# An antibody Fv against an XRE family regulator

Target sequence: MDKININYVEIGNRIRTAREAQGLTQEEASEKCDITTAFYGNIERGDRKMSVETLFKISIGLGVSADTLLFGKVSQKSEEALRLLLGIQGKVDEKQFEKYLLIIKNIATIIERL

Starting Fv: VH: QITLKESGPTLVKPTQTLTLTCTFSGFSLSRRFLGFSWIRQPPGKALEWLASIDSNDKKSNNPSLKSRLTVTKDTSKNQVVLTMTNMDPVDTATYYCARILPASYGGLVFDVWGQGTLVTVSS VL: DIQMTQSPSSLSTSVGDRVTITCRASQGVSNRLAWYQQKPGKAPKLLIYAAFLLKSGVASRFSGSGSGTDFTFTISSLQPEDVATYFCQQSYGGTATFGQGTKLEIK

Here is the predicted structure of the unmutated complex.
Amino acid sequence: MDKININYVEIGNRIRTAREAQGLTQEEASEKCDITTAFYGNIERGDRKMSVETLFKISIGLGVSADTLLFGKVSQKSEEALRLLLGIQGKVDEKQFEKYLLIIKNIATIIERL
Amino acid sequence: QITLKESGPTLVKPTQTLTLTCTFSGFSLSRRFLGFSWIRQPPGKALEWLASIDSNDKKSNNPSLKSRLTVTKDTSKNQVVLTMTNMDPVDTATYYCARILPASYGGLVFDVWGQGTLVTVSS
Amino acid sequence: DIQMTQSPSSLSTSVGDRVTITCRASQGVSNRLAWYQQKPGKAPKLLIYAAFLLKSGVASRFSGSGSGTDFTFTISSLQPEDVATYFCQQSYGGTATFGQGTKLEIK
Repeated sequence: MDKININYVEIGNRIRTAREAQGLTQEEASEKCDITTAFYGNIERGDRKMSVETLFKISIGLGVSADTLLFGKVSQKSEEALRLLLGIQGKVDEKQFEKYLLIIKNIATIIERL
Repeated sequence: QITLKESGPTLVKPTQTLTLTCTFSGFSLSRRFLGFSWIRQPPGKALEWLASIDSNDKKSNNPSLKSRLTVTKDTSKNQVVLTMTNMDPVDTATYYCARILPASYGGLVFDVWGQGTLVTVSS
Repeated sequence: DIQMTQSPSSLSTSVGDRVTITCRASQGVSNRLAWYQQKPGKAPKLLIYAAFLLKSGVASRFSGSGSGTDFTFTISSLQPEDVATYFCQQSYGGTATFGQGTKLEIK
């Protein structure tokens, strides 16, 4: 099985974009996300890997779905499919969730080639 | 980083109106997220939520008590005030002021609590 | 009106043991559930919100799970300082209702 490669810099950039769209400072955003400001800043720069729990805190705090943070903007059909597949988010452990994310990423790659 | 302190009478007679003030303080840019609740705990019993006022000044009251409760917030004085009418001995409890967690995503979750003030209702 | 029922009402166990407390809501509350620790004479302390999210600064031995009506709170390895009463609290629908509490003691 190939190594899973998560681009935390891209995720961090999407998190920063969501914060800036709301006119929030990093300090205000970190309070909304219930994490330290130092940790939040590192996440935005891609300097720290985040747990699934931290991803949920940021998703809840910034009001942006976890799939948008992980995958960026996708077509409406792709977003609906991802939403159905991720409807079990919070019902599975972190390792299972990462497996679903990999599957979704591979499906998006296949669709682009069609 | 925010702190809360309840103040007001500790002894109230039946039928009187209770007024409690919660004073909040602390060095924080989090003044943007100033939602508060009042919660009480009778001696040896469960906590009971009374009333809330969120950062947008939206109020909510416990339905079983709503006609007796008024909550107001004055951010210029750093105060949240609870008024509870027609006090009865069963209302004897420790009364807490608490901050609504900014990360609660609209839910009533309480991350910072005052120390509480015991209010006794008796003749 | 959403009622919260905790089990057990009291629990006595040893340092290092795994502790499990359950909470049941009378109707579905999604993941809108919090857990608090309260020591005698003190205000409650928030440990967990959204059923499973650990409040910043809270020890990682505390965890929560569940959704809908059935929720579980766990201490992975009991420490002496964890002696307290623990409460669940629903935060669904603009109201808040607390469980009756579980008193945790060390044998």

The target is a DNA-binding XRE family transcriptional regulator from Eubacteriales. Binder residues are marked HC (heavy chain) or LC (light chain), and unmarked residues belong to the target. Numbering runs sequentially along each chain.

The site is mostly helical. At the start, CDR-H1 and CDR-H3 face the charged stretch of Glu27, Glu28, Glu31 and Lys32, and CDR-H3 also reaches Ile60. CDR-L2 lies against Glu53, Phe56 and Lys57 and, with framework residue LC Tyr49, meets the loop residue Asp34.

All structures and effects on binding here are a prediction model's estimates, not measurements. Each candidate is made from the reference, the best design so far, and compared with it.

## The heavy-chain loops and their light-chain neighbors

We begin with HC A103Q, which is predicted to do essentially nothing to binding. HC Ala103, in CDR-H3, only grazes Ile60 and the stretch from Glu31 to Asp34. Glutamine rests against Ile60, and neighboring HC Ser104 gains hydrogen bonds to Lys32 and the backbones of Ile60 and Gly61. These added contacts bring no clear advantage, so the starting design remains the reference.

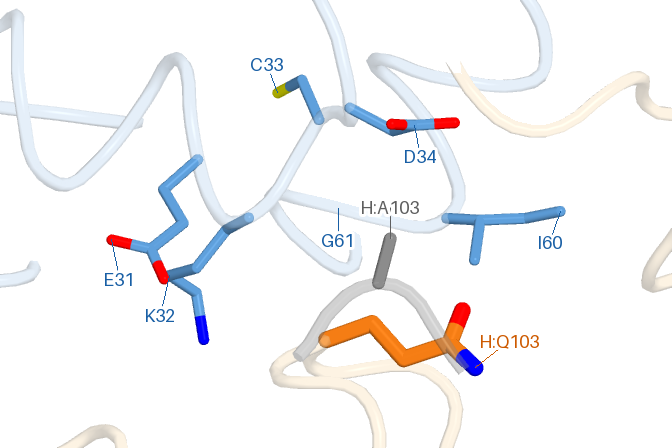
HC A103Q near Lys32, Asp34 and Ile60, with the old side chain gray, the new one orange and target residues blue. Throughout, dashed lines are the polar contacts of just the one model drawn; a bond that most other predictions lack is treated as absent in the text.

The HC R32Y/LC Y49Q candidate shows poorer predicted binding and is dropped. In the reference, HC Arg32 lies against Leu24 and forms a salt bridge with Glu28, while LC Tyr49 touches and hydrogen-bonds to Asp34. The candidate cannot be placed reliably on the target. Losing the positive charge, the aromatic ring or both could be responsible.

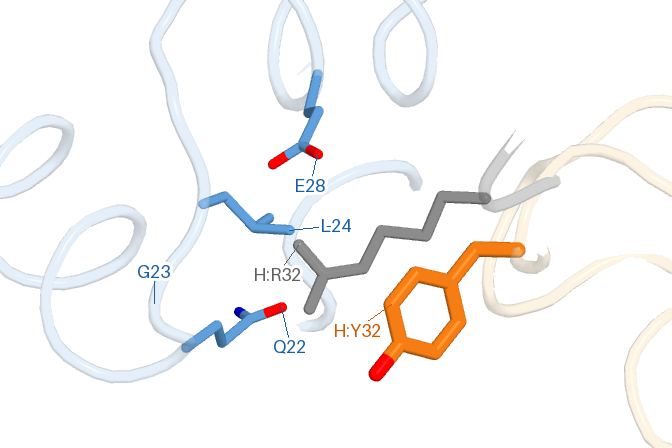
HC R32Y, overlaid on the earlier pose, near Gly23, Leu24 and Glu28.

If the binder is edited by HC F33G/HC G35D, it is expected to bind less strongly. The ring of HC Phe33 covers Glu28, Glu31 and Lys32, whereas glycine holds no lasting contact. HC position 35 has none before or after. The binder shifts, gaining a salt bridge from HC Arg31 to Glu31 but losing the one from HC Arg32 to Glu28. Lost packing or an added acid near acidic target residues may explain the decline, and neither edit is kept.

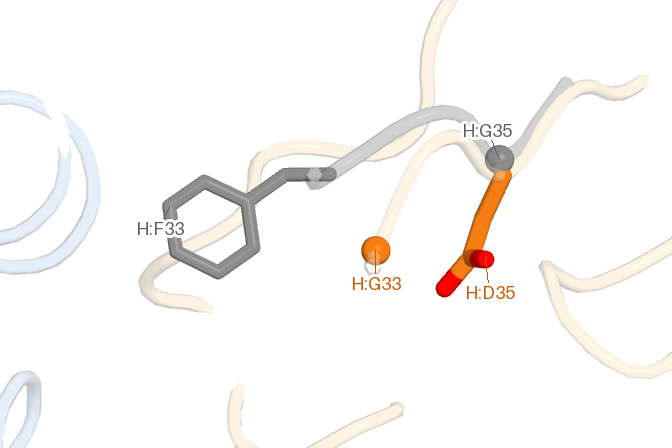
HC F33G/HC G35D, with the old binder overlaid on the new pose and no target residue close enough to draw.

For this binder, HC R32F/LC Y49N is predicted to hinder binding severely. No dependable pose emerges, and the pair is discarded. Phenylalanine cannot form the salt bridge to Glu28, and asparagine may be too short to replace tyrosine at Asp34. Again, the two effects cannot be separated.

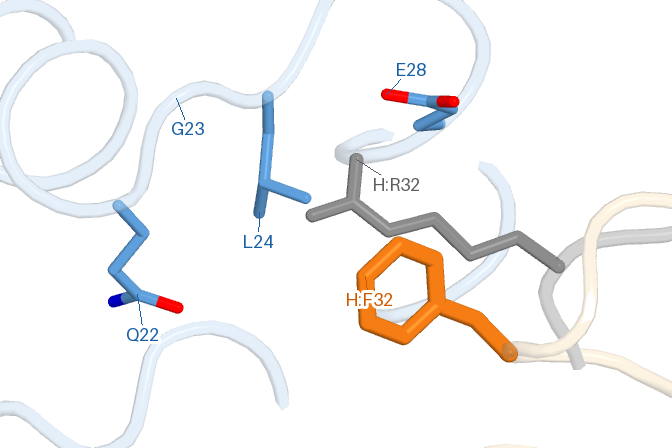
HC R32F, overlaid on the earlier pose, beside Leu24 and Glu28.

By the model's reckoning, the HC F33I/LC F52I candidate is about as good a binder as the reference, which stays. HC Ile33 covers the same Glu28, Glu31 and Lys32 as phenylalanine did, suggesting that a nonpolar side chain can serve without a ring. LC Ile52 gives up the contact with Phe56, while HC Pro102 gains one with Lys32.

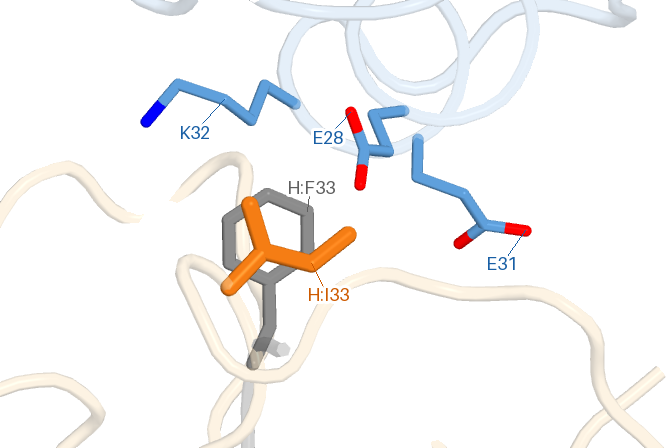
HC F33I with Glu28, Glu31 and Lys32.

## In and around CDR-L2

The modelled interaction between the target and the HC Y105F/LC L53F candidate is essentially unaffected. HC Phe105 still meets Ile60, so the tyrosine hydroxyl looks dispensable. In a shifted pose, LC Phe53 keeps leucine's contacts with Glu53 and Lys57 and also reaches the target's Phe56 and Ile103. The wider contact yields no evident gain, and the reference stands.

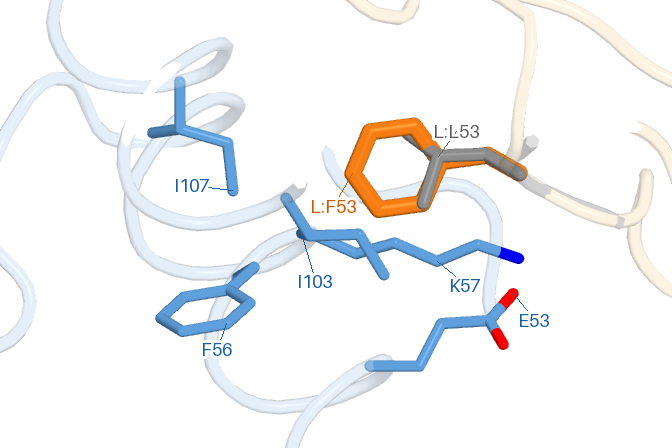
LC L53F near Glu53, Phe56, Lys57 and Ile103, with the old binder overlaid on the new pose.

Next we look at LC Y49L/LC K55V, and the predicted call is greatly reduced binding. Both original residues touch Asp34, LC Tyr49 with a hydrogen bond and LC Lys55 with a salt bridge. The candidate has no trustworthy placement and is set aside. Two nonpolar replacements plausibly leave that carboxylate short of polar partners.

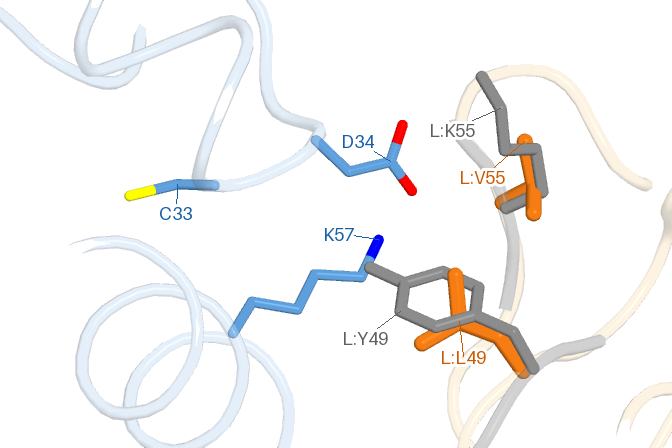
LC Y49L/LC K55V, overlaid on the earlier pose, near Cys33, Asp34 and Lys57.

The LC K55S candidate shows poorer computed binding and is not kept. Its pose is also uncertain, but this time a single position is isolated. Serine is polar, yet short and uncharged, which suggests that Asp34 needs the reach or positive charge of lysine.

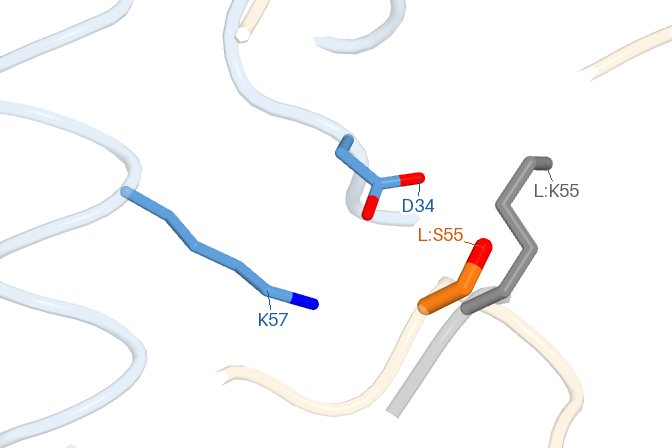
LC K55S with Asp34 and Lys57.

## The Glu31 helix and the Ile60 patch

Edited by HC L29Y/HC Y105I, the binder is predicted to hold the target more strongly, and this candidate becomes the reference. HC Leu29 sat against Glu27, whereas tyrosine only brushes Glu27 and Glu31. HC Ile105 preserves the nonpolar contact with Ile60. Elsewhere, HC Ser30 gains a backbone hydrogen bond with Glu31, LC Leu53 reaches Phe56, and HC Phe33 leaves Glu31. The benefit may come from these neighbors settling differently, but neither edit can claim it alone.

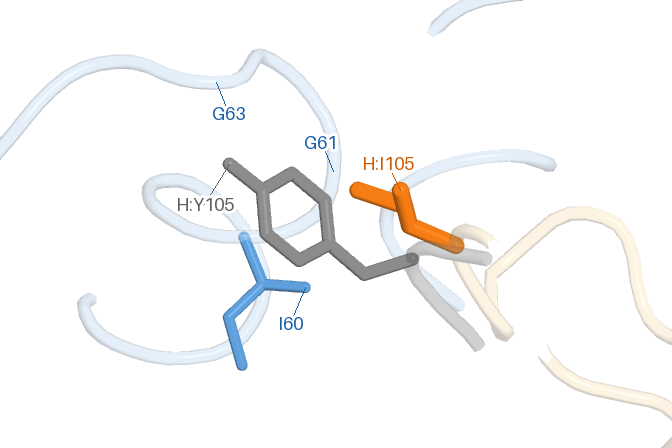
HC Y105I with Ile60, Gly61 and Gly63.

For the new reference, HC R32A/HC A103H hinders predicted binding and is rejected. Here HC Arg32 touches Leu24, pairs with Glu28 and hydrogen-bonds to the Gly23 backbone, all of which alanine gives up. HC His103, like the alanine before it, only skims the target. As the pose moves, HC Tyr29 engages Glu31 and HC Ser30 switches its backbone hydrogen bond from Glu31 to Glu28. The missing arginine is a plausible cause, though not an isolated one.

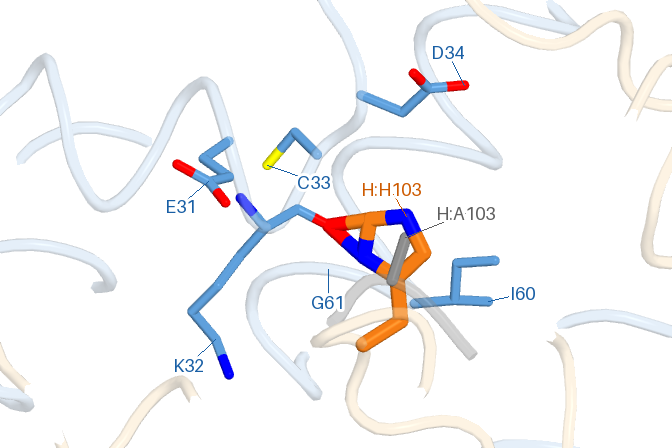
HC A103H near Lys32, Ile60 and Gly61, with the old binder overlaid on the new pose.

The model rates the LC V29I candidate about as good a binder as the reference. Neither side chain at this CDR-L1 position makes a stable target contact. LC Leu53 loses touch with Phe56 at no apparent cost, and the edit is not carried forward.

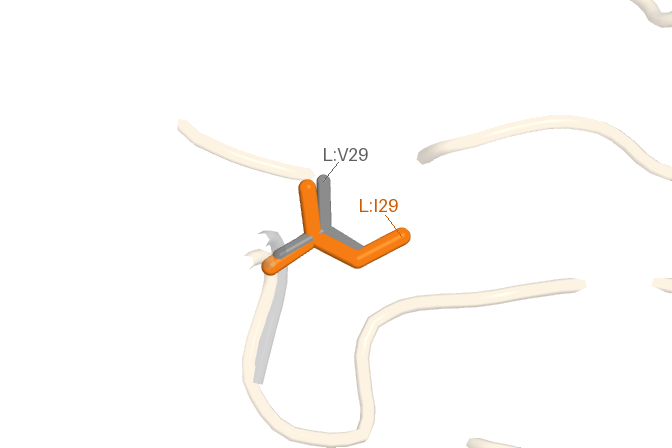
LC V29I, with the old binder overlaid on the new pose and no target residue within drawing range.

The computed interaction between the target and the HC A103L candidate is about the same, so the reference holds. Leucine nestles against Ile60, which alanine scarcely reached. The pose adjusts: HC Pro102 gains packing and a backbone hydrogen bond with Lys32, and HC Phe33 replaces HC Arg32 against Leu24. As with glutamine, reaching Ile60 from here is not enough by itself.

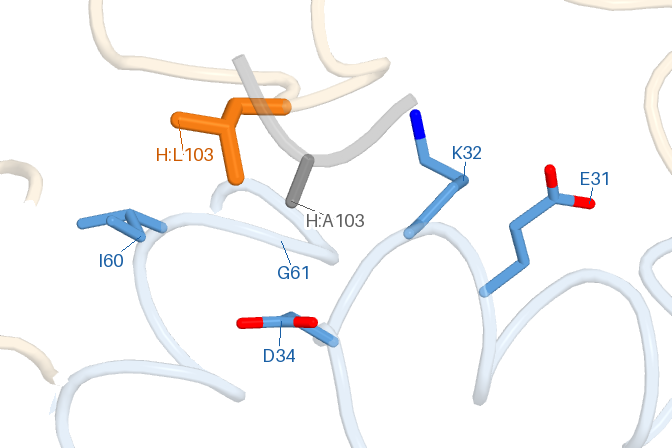
HC A103L with Lys32, Asp34 and Ile60.

We turn to HC R32K/LC L53K, where the prediction is sharply reduced binding. The candidate finds no reliable pose and is dropped. HC Lys32 retains the charge but lacks arginine's broad hydrogen-bonding group, which may matter near Gly23 and Glu28. LC Lys53 puts a charge where leucine lay against Glu53, Phe56 and the positive Lys57. Either change could be costly.

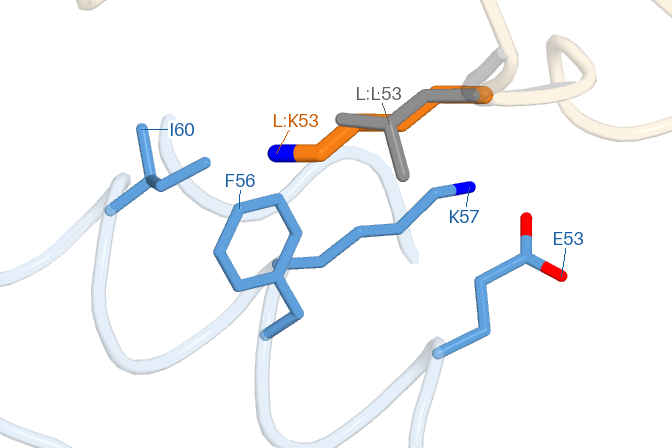
LC L53K, overlaid on the earlier pose, near Glu53, Phe56 and Lys57.

## CDR-H3 and CDR-L1

The HC A103Y candidate shows roughly unchanged binding in the model and is not adopted. Tyrosine turns alanine's glancing contact with Ile60 into packing, and the binder shifts. HC Pro102 and HC Ser104 gain hydrogen bonds with Lys32, HC Phe33 again takes over Leu24 from HC Arg32, and LC Tyr49 loses its packing against Asp34. The position seems to tolerate bulk without rewarding it.

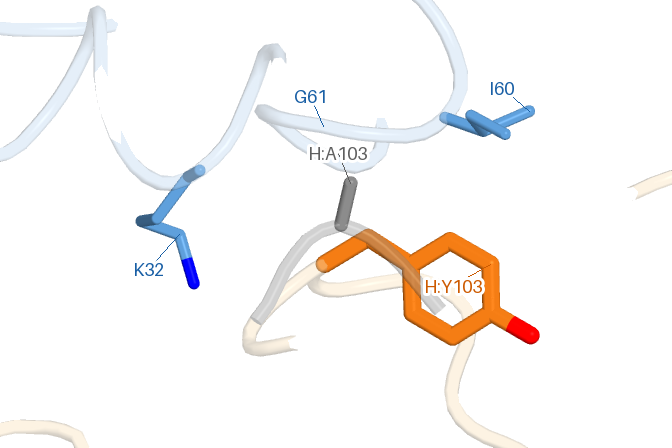
HC A103Y near Lys32, Ile60 and Gly61, with the old binder overlaid on the new pose.

If the binder is edited by HC L101M, it is expected to bind more strongly, and this candidate becomes the reference. HC Leu101 had no consistent target contact, whereas methionine lies against Asp34. Its longer, unbranched side chain probably supplies the reach. It may also help seat the loops, since HC Ala103 now meets Ile60, HC Ser104 hydrogen-bonds to Lys32, and HC Phe33 touches Leu24.

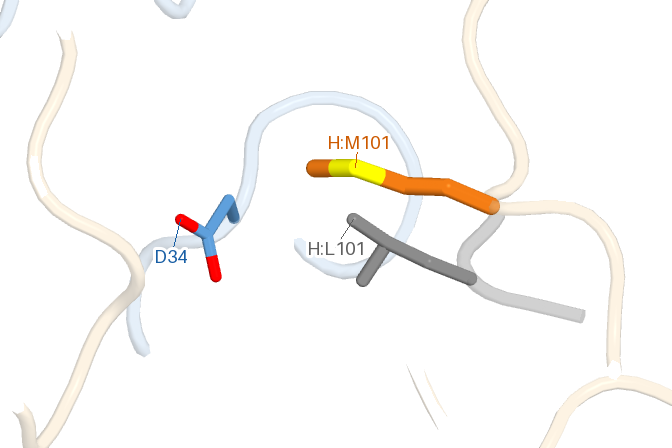
HC L101M with Asp34.

For this binder, HC A103L/LC R32W helps predicted binding, and both edits are kept. LC Arg32 made no steady contact, but tryptophan reaches Ile60, while HC Leu103 maintains alanine's contact with that residue. In the shifted pose, LC Tyr49 also meets Ile60 and LC Phe52 reaches Glu53. Fuller burial of the nonpolar Ile60 is a likely explanation. HC A103L alone was neutral, which points toward the tryptophan, but that comparison preceded HC L101M and the edits may cooperate.

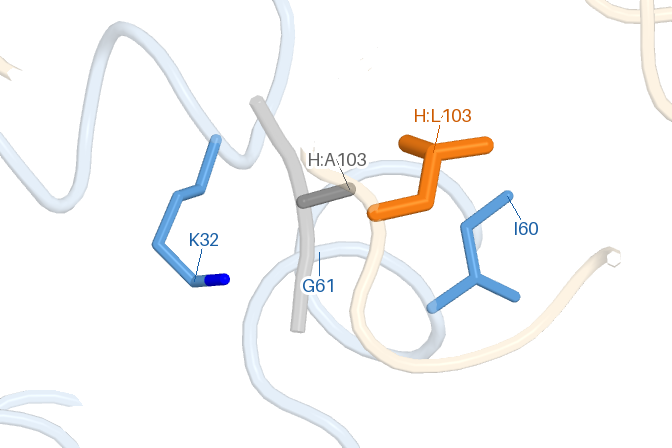
HC A103L with Lys32, Ile60 and Gly61.

## The whole interface

The best design carries HC L29Y/L101M/A103L/Y105I and LC R32W. It is predicted to bind far better than the starting Fv, and its interface is modelled with confidence.

Final Fv: VH: QITLKESGPTLVKPTQTLTLTCTFSGFSYSRRFLGFSWIRQPPGKALEWLASIDSNDKKSNNPSLKSRLTVTKDTSKNQVVLTMTNMDPVDTATYYCARIMPLSIGGLVFDVWGQGTLVTVSS VL: DIQMTQSPSSLSTSVGDRVTITCRASQGVSNWLAWYQQKPGKAPKLLIYAAFLLKSGVASRFSGSGSGTDFTFTISSLQPEDVATYFCQQSYGGTATFGQGTKLEIK

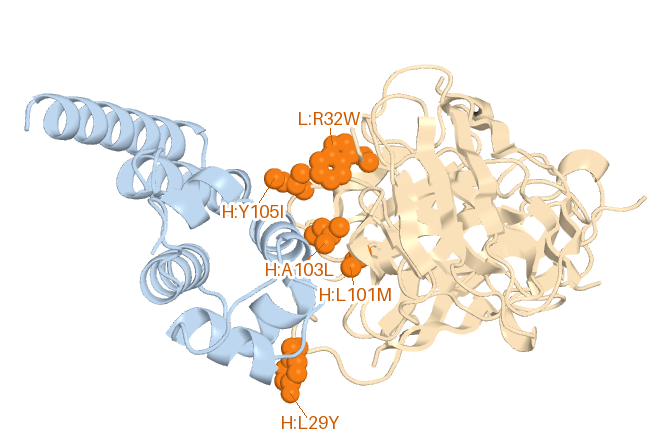
The final complex, with the target pale blue, the binder pale orange and side chains that differ from the start as orange spheres.

The predictions favor polar partners for the target's acids. At Asp34, the clearest evidence supports a long, positive side chain at LC Lys55 and flexible packing from HC Met101. LC Tyr49 and LC Ser56 add hydrogen bonds there. Glu28 pairs with HC Arg32, while Glu31 pairs with HC Arg99 and hydrogen-bonds to CDR-H1.

They also favor nonpolar cover around Ile60, supplied by HC Leu103, HC Ile105, LC Trp32 and LC Tyr49. Further packing comes from HC Tyr29 at Glu27 and Glu28, HC Phe33 at Leu24 and Lys32, and LC Leu53 around Phe56. The last two binder positions appear to accept another sizeable hydrophobic residue.

The predictions argue against a short, uncharged residue at LC position 55. On the evidence of paired edits only, they also discourage replacing HC Arg32 or LC Tyr49, putting lysine at LC position 53, and removing the HC Phe33 side chain while adding an acid nearby. Extra contacts alone, as larger residues at HC position 103 show, do not ensure stronger predicted binding.